Mutating a nanobody against the UPF0235 protein Poly24_46580

The target was Poly24_46580, a UPF0235 protein from Pirellulaceae, and the sequence used may represent a single domain of it. The binding site spanned helices and neighbouring loops, mixing charged side chains with polar and nonpolar surface.

Target sequence: MIETTPRENQLIFAIHVSAGSRRNEVGGQHDGALRVAVTQAPEKGKANAAIIKLLAKTLGISKSQLEIISGDTHRRKTIAASQIDPHEIDQQLQTLSTKG

Starting nanobody (VHH) sequence: QVQLVESGGGLVQAGGSLRLSCAASGFTISDYRMAWFRRAPGKEREFVAAIKGIYGFTYYADSVKGRFTISRDHAKNTVSLQMNSLRPEDTAVYYCAAGSLGILRSSVAEYYKYWGQGTRVTVSA

This is the structural model for those sequences.
Amino acid sequence: MIETTPRENQLIFAIHVSAGSRRNEVGGQHDGALRVAVTQAPEKGKANAAIIKLLAKTLGISKSQLEIISGDTHRRKTIAASQIDPHEIDQQLQTLSTKG
Amino acid sequence: QVQLVESGGGLVQAGGSLRLSCAASGFTISDYRMAWFRRAPGKEREFVAAIKGIYGFTYYADSVKGRFTISRDHAKNTVSLQMNSLRPEDTAVYYCAAGSLGILRSSVAEYYKYWGQGTRVTVSA
């Protein structure tokens, strides 16, 4: 299961990132974090921008609704999803956690 | 111009099945939250099911969960509702609706901008 922290119209959750992968993918879990793979290299903020873009597309929300709130340079990053229904997004994350 | 056209309604006996279809034009359905709502005689419009985004996440009203399946066909730009184990309480006009991906909740009809004309489903005892 993905560990999540709900707030009013917000959900906090962790991701586990693989940069420099062969393809972009979202699915599976690692120690309570959602697995996210991007093809971009891990340095210079390029992977972070690609992660936000991929997550927004996958979750069906806008990039402006997602923020990396900690772990900018770490594989394990904390994400805030804002202006969303935390129950709907939590359900989406749990569905994605079984892929992989 | 945006248009939604429902089809597949009809008369069916309790325990039977029907498949509703909604043809969308003027937009790509994967860019939207697509939903089915229904209105039974003498009742308010209620949420049935929604499908959202590229991944196709689905949401169902408790009253239909396990019996109804929402799906879509990107090549035909259509959304479908497979309705199994039908009950007389499912008798209603069924509407296809489209709203932006950024709307707060799938179940709130006021968030949906585009609506079809409806297709009638009657489930006889």
């Amino acid at each position: 299961m993905i560990e999540t922290t709900p707030r009013e119209n917000q959900l906090i959750f962790a991701i586990h990132v693989s940069a420099g992968s062969r393809r972009n993918e979202v699915g599976g879990q690692h120690d309570g974090a959602l697995r996210v793979a991007v093809t971009q290299a891990p340095e210079k903020g390029k992977a972070n921008a690609a992660i936000i873009k991929l997550l927004a597309k996958t979750l069906g929300i806008s990039k402006s609704q997602l923020e990396i709130i900690s772990g900018d340079t770490h594989r394990r990053k904390t994400i805030a999803a804002s202006q969303i229904d935390p129950h709907e997004i939590d359900q989406q994350l749990q569905t994605l956690s079984t892929k992989g | 111009q945006v248009q939604l056209v429902e089809s597949g309604g009809g008369l069916v006996q309790a325990g039977g099945s029907l498949r509703l279809s909604c043809a969308a034009s003027g937009f790509t359905i994967s860019d939207y939250r697509m939903a089915w709502f229904r209105r039974a005689p003498g009742k308010e419009r209620e949420f049935v099911a929604a499908i959202k985004g590229i991944y196709g996440f689905t949401y169902y009203a408790d009253s239909v969960k396990g019996r109804f399946t929402i799906s879509r066909d990107h090549a035909k730009n259509t959304v479908s509702l497979q309705m199994n184990s039908l009950r007389p309480e499912d008798t209603a006009v069924y509407y296809c609706a489209a709203g932006s991906l950024g709307i707060l909740r799938s179940s709130v009809a006021e968030y949906y901008k585009y609506w079809g004309q409806g297709t009638r489903v009657t489930v006889s005892a």

All structures and binding effects described here were computed, and it would take experiments to confirm them. Residues are numbered sequentially along each chain, rather than by an antibody scheme.

The starting binder used all three of its complementarity-determining regions (CDRs). In CDR1, R33 formed a salt bridge with target E88. CDR2 lay against the target around K57 to G60 and along the stretch from E88 to K99, while CDR3 reached target G60, I84, D85 and E88. Each trial mutated the best design so far, called the baseline, and was compared with it.

Trial 1. Bearing Y55T+L104N, the binder was predicted to bind the target far less strongly. In the baseline, Y55 in CDR2 rested against target T95, L96 and K99, and L104 in CDR3 against target I84. The variant could not be placed reliably on the target, so its contacts were unknown. Trading a large ring and a hydrophobic side chain for small polar groups plausibly cost packing, but neither mutation could be singled out. The starting design remained the baseline.

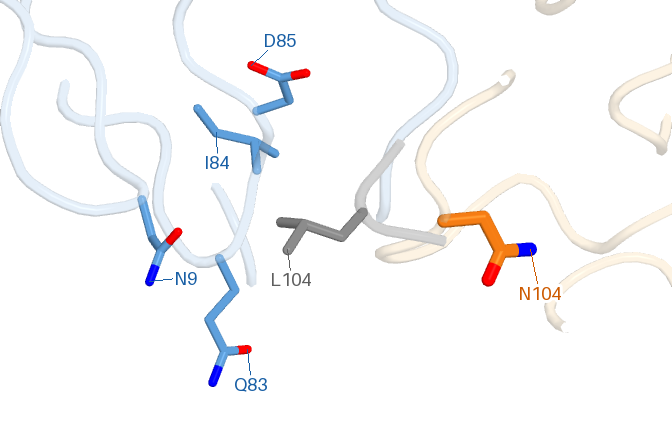
Binder L104N is shown with the old side chain in gray, the new one in orange, and target N9, Q83, I84 and D85 in blue. In every panel, a dashed line is a polar contact in that particular model; the text follows the consensus of the predictions, so the two can differ.

Trial 2. Owing to I54D, the modelled complex strengthened. The isoleucine in CDR2 had simply leaned on target K57. Aspartate kept that contact and added a salt bridge to the lysine, and the two backbones formed a hydrogen bond. Placing a negative charge beside a positive one was the likely benefit. Elsewhere, binder K52 gained a salt bridge with target E88, binder Y59 a hydrogen bond to that glutamate's backbone, and binder L101 contact with target I61. I54D was carried forward.

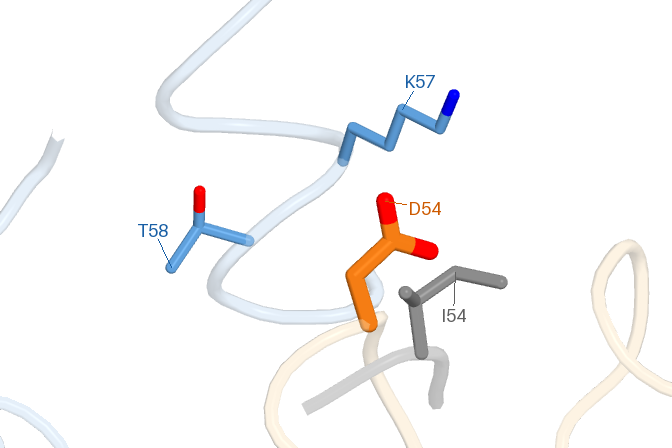
Binder I54D is shown with target K57 and T58.

Trial 3. Against the target, Y59F+L104R made for a better predicted binder. Without its hydroxyl, CDR2 position 59 lost hydrogen bonds to target Q92 and the E88 backbone, but the ring stayed against both residues and also met target Q91. In CDR3, R104 kept the leucine's packing with target N9, Q83 and I84 and its backbone hydrogen bond with target D85, while adding a hydrogen bond to N9. The tyrosine hydroxyl therefore seemed dispensable, although either mutation could have supplied the gain. Both entered the baseline.

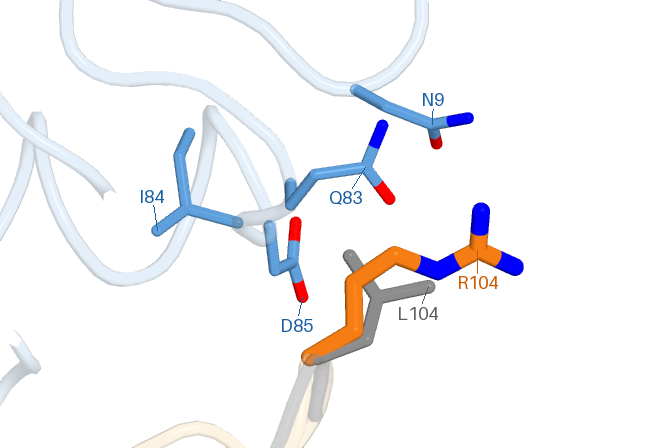
Binder L104R is shown with target N9, Q83, I84 and D85.

Trial 4. R33K was predicted to leave the binder less able to bind the target. The CDR1 arginine had formed a salt bridge with target E88, whereas lysine only grazed target G60 and E88. A new contact between binder F57 and target L59 did not compensate. Positive charge alone was apparently insufficient, perhaps because the pairing needed arginine's longer reach and broad guanidinium group. R33 was kept.

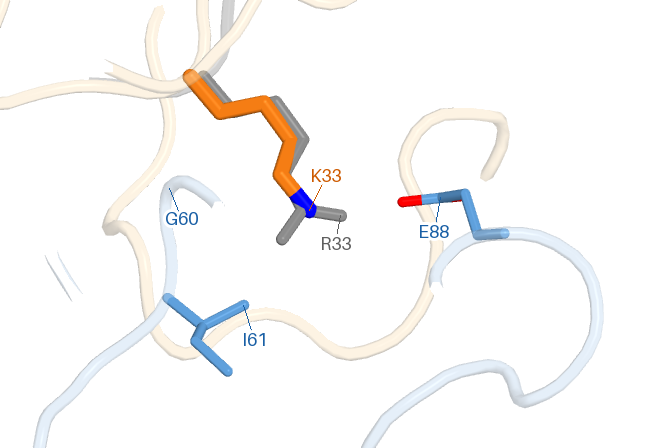
Binder R33K is shown with target G60, I61 and E88.

Trial 5. With G102H, the binder appeared in the prediction to bind less tightly. The backbone of this CDR3 glycine had made a hydrogen bond to target Q65. Histidine instead lay against target I61 and S62 and hydrogen-bonded to the serine. Meanwhile, binder K52 exchanged its salt bridge with target E88 for a hydrogen bond to the target L59 backbone, and binder D54 lost its packing and backbone bond with target K57. The added bulk may have shifted the binder enough to outweigh the new local contacts. The baseline stood.

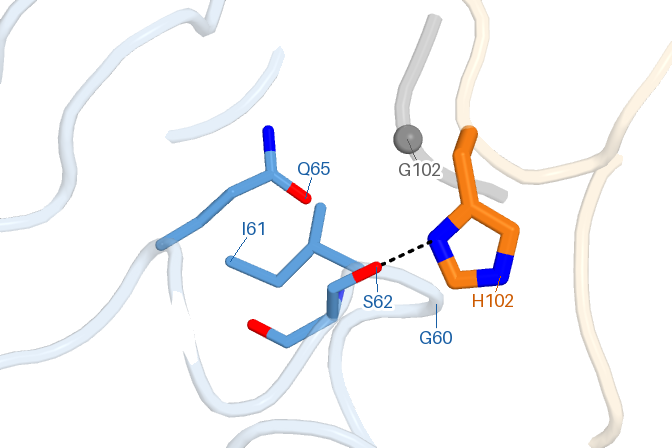
Binder G102H is shown with target G60, I61, S62 and Q65.

Trial 6. Where F57W+R104L was made, predicted affinity climbed. In CDR2, tryptophan covered target Q92, T95 and L96 as phenylalanine had, and added a hydrogen bond to the target T58 backbone. Its indole offers an NH donor that a phenyl ring lacks. Restoring leucine at binder position 104 gave up the hydrogen bond to target N9 and contact with target Q83, but binder R105 now bonded to N9. Binder K52 also gained a bond to the target L59 backbone, while binder D54 lost its backbone bond with target K57 and binder Y55 left target T95. Tryptophan was a plausible source of the improvement, though it was not tested alone. Both mutations were carried forward.

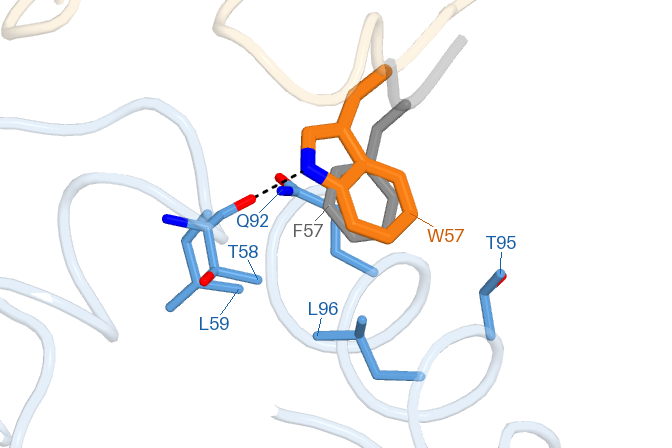
Binder F57W is shown with target T58, L59, Q92, T95 and L96.

Trial 7. Bearing K52Y, the binder was computed to bind less strongly. The CDR2 lysine had formed a salt bridge with target E88, hydrogen-bonded to target Q92 and the L59 backbone, and touched target G60. Tyrosine still met G60 and hydrogen-bonded to E88 and Q92, but lost the charge pairing and the backbone bond. Binder R105 also lost its salt bridge with target D85, although binder Y55 regained target T95. This acidic part of the target seemed to prefer a positive partner, and K52 stayed.

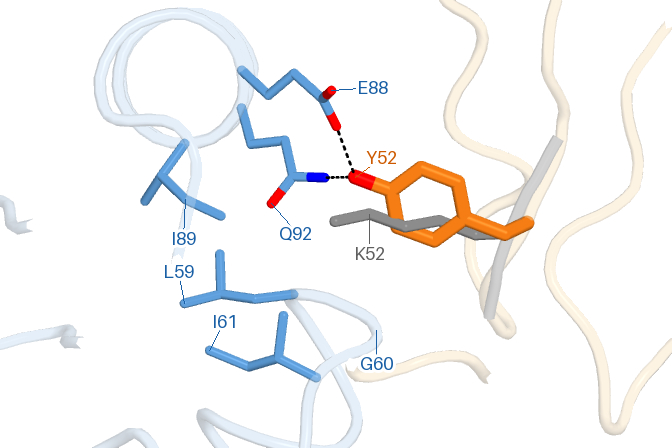
Binder K52Y is shown with target L59, G60, E88 and Q92 among its neighbours.

Trial 8. Owing to F59L+L101Y, the modelled complex weakened greatly. Binder F59 had lain across target E88, Q91 and Q92, but leucine found no lasting contact. In CDR3, L101 had fitted against target G60 and I61, while tyrosine merely brushed target S62. Hydrogen bonds from binder Y55, G102 and R105 to target K99, Q65 and N9, respectively, also disappeared. Both positions apparently lost their fit, and their shares of the damage could not be separated. Neither mutation was kept.

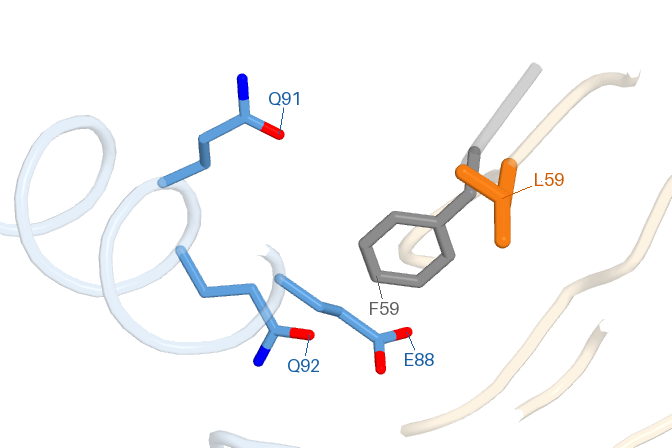
Binder F59L is shown with target E88, Q91 and Q92.

Trial 9. Against the target, F59M made for a far worse predicted binder. The mutation removed the ring that had covered target E88, Q91 and Q92, and no dependable bound arrangement emerged. Methionine is hydrophobic too, but it is flexible and has no flat face. Since tyrosine and phenylalanine had both packed here and leucine had not, this helix surface seemed to favor an aromatic ring. F59 remained.

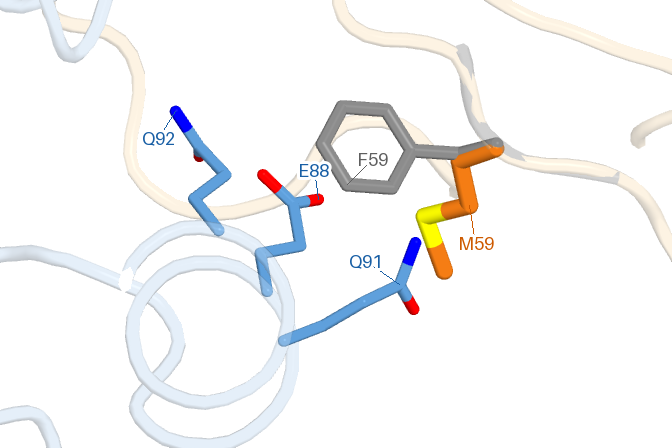
Binder F59M is shown laid onto the baseline's pose, with target E88, Q91 and Q92.

Trial 10. S106M was expected to leave the binder far less able to bind the target. The CDR3 serine had hydrogen-bonded to target E88 through both its backbone and its side chain. Methionine only rested against the glutamate, and the backbone bond between binder L104 and target D85 was lost. A long nonpolar side chain probably suited this closely fitted polar spot poorly. The baseline was unchanged.

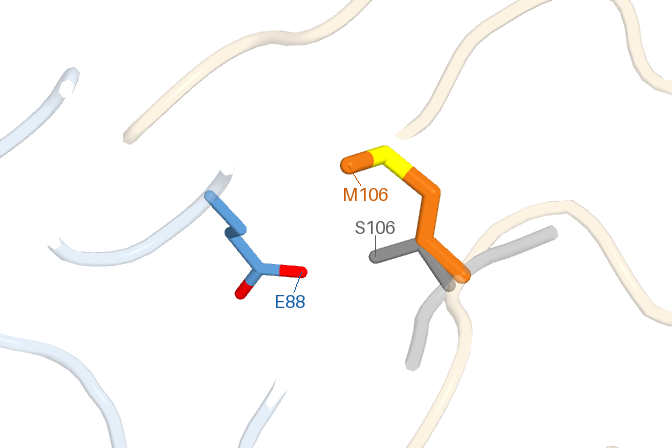
Binder S106M is shown with target E88.

Trial 11. With R33F, the binder appeared in the prediction to bind far less tightly. Phenylalanine could not reproduce the arginine's salt bridge with target E88, and the variant's placement was too uncertain to assign new contacts. Together with R33K, this suggested that the position needed both the charge and the shape of arginine. R33 was retained.

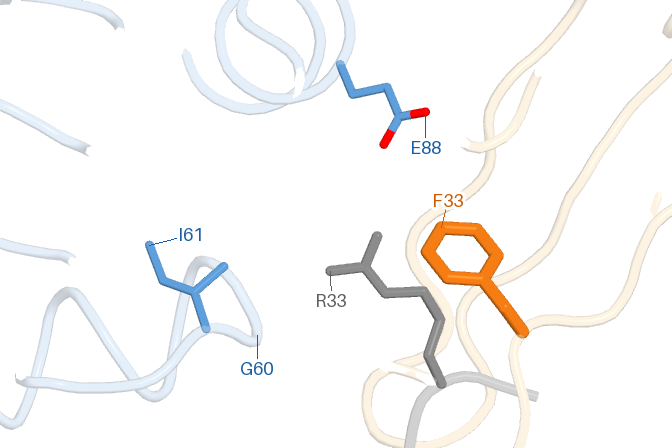
Binder R33F is shown with target G60, I61 and E88.

Trial 12. Where D54F+G102T was made, predicted affinity slipped. Binder F54 still touched target K57 but could not form the aspartate's salt bridge. Binder T102 lost the glycine's backbone bond to target Q65 and only skimmed target S62 and Q65. In addition, binder Y55 parted from target K99, and binder R105 lost its salt bridge with target D85. Earlier trials had favored aspartate and glycine at these positions, so either mutation may have contributed. Both were dropped.

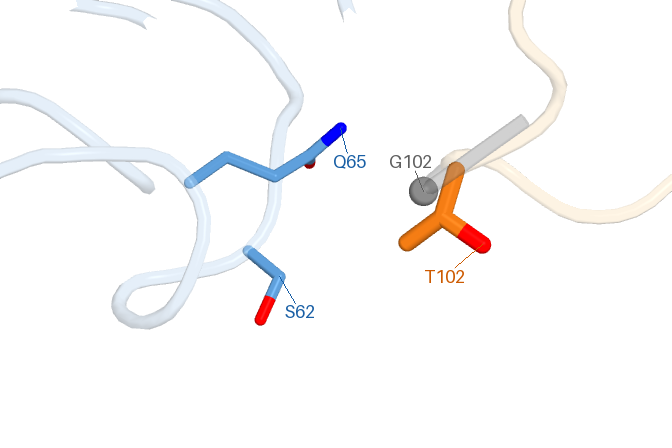
Binder G102T is shown with target S62 and Q65.

Trial 13. Bearing Y55M, the binder was predicted to bind less strongly. The CDR2 tyrosine had lain against target K99 and hydrogen-bonded to it, whereas methionine settled against target T58. Tyrosine offers a ring for lysine's carbon chain and a hydroxyl for its charged tip, a combination the new contact apparently could not replace. Y55 stayed.

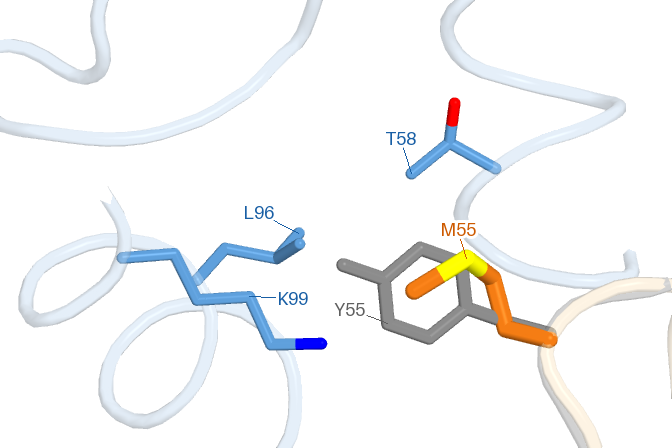
Binder Y55M is shown with target T58, L96 and K99.

Trial 14. Owing to L101V+R105M, the modelled complex weakened. In CDR3, the shorter V101 kept contact with target I61 but no longer reached target G60. Binder M105 still lay against target D85, but without the arginine's salt bridge to it or hydrogen bond to target N9. Reduced packing, lost polar contacts or both could have accounted for the result. The baseline stood.

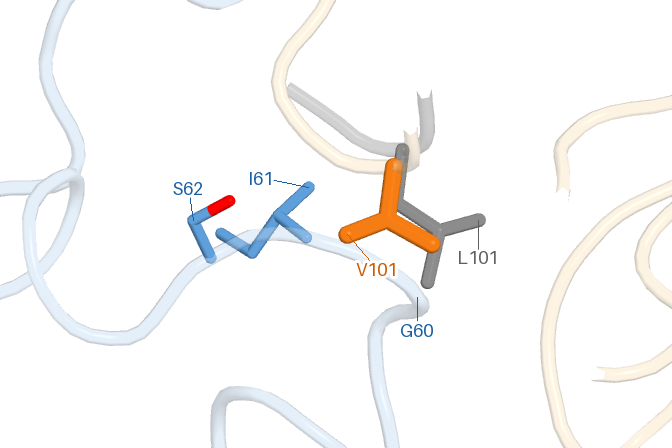
Binder L101V is shown with target G60, I61 and S62.

Trial 15. Against the target, S106A made for a worse predicted binder. Alanine lost the serine's hydrogen bonds to target E88 and scarcely met that residue. Target D85 also lost its backbone bond with binder L104 and its packing and salt bridge with binder R105. Because alanine is small, crowding was an unlikely cause. The serine hydroxyl itself seemed to matter, perhaps by holding this part of CDR3 in place. S106 was kept.

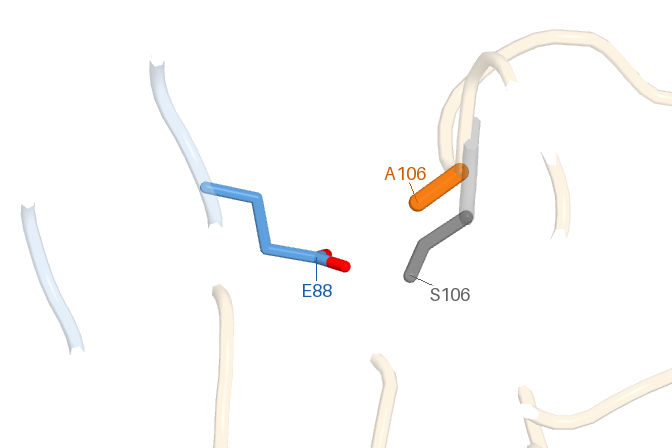
Binder S106A is shown with target E88.

Trial 16. W57H+S106H was predicted to leave the binder far less able to bind the target. Binder W57 had covered target Q92, T95 and L96 and bonded to the target T58 backbone, while binder S106 had held target E88. No trustworthy complex emerged to show what the histidines did. The result agreed with the other replacements of S106, so it said little about W57H alone. Neither mutation was adopted.

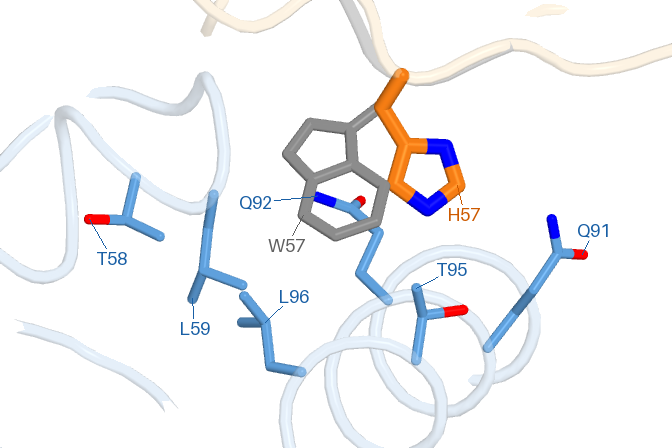
Binder W57H is shown laid onto the baseline's pose, with target T58, L59, Q91, Q92, T95 and L96.

The best design overall was the one from trial 6, which carried I54D+F57W+Y59F, position 104 having returned to leucine. It was predicted to bind far better than the starting design, and its interface was modelled with confidence.

Final sequence: QVQLVESGGGLVQAGGSLRLSCAASGFTISDYRMAWFRRAPGKEREFVAAIKGDYGWTFYADSVKGRFTISRDHAKNTVSLQMNSLRPEDTAVYYCAAGSLGILRSSVAEYYKYWGQGTRVTVSA

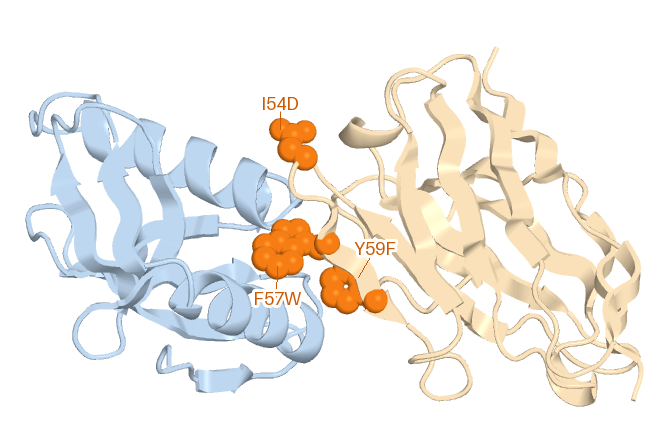
The whole final complex is shown with the target in pale blue, the binder in pale orange, and the side chains that differ from the start as orange spheres.

The predictions favored a binder that matched the target's charges. Target E88 was the hub, met by binder R33 and K52 and by the small hydroxyl-bearing S106. Target K57 was best served by an aspartate at binder position 54. Target D85 paired with binder R105, although that arginine was never mutated alone.

They also favored aromatic side chains in CDR2: Y55 against target K99, W57 across target Q92, T95 and L96, and F59 across target E88, Q91 and Q92. In CDR3 they favored glycine at 102 and, less certainly, leucine at 101, while position 104 accommodated leucine or arginine. The changes to avoid were removing the paired charges, exchanging R33 even for lysine, replacing the rings at 55 or 59 with nonaromatic side chains, adding bulk at 102 and giving up the serine at 106.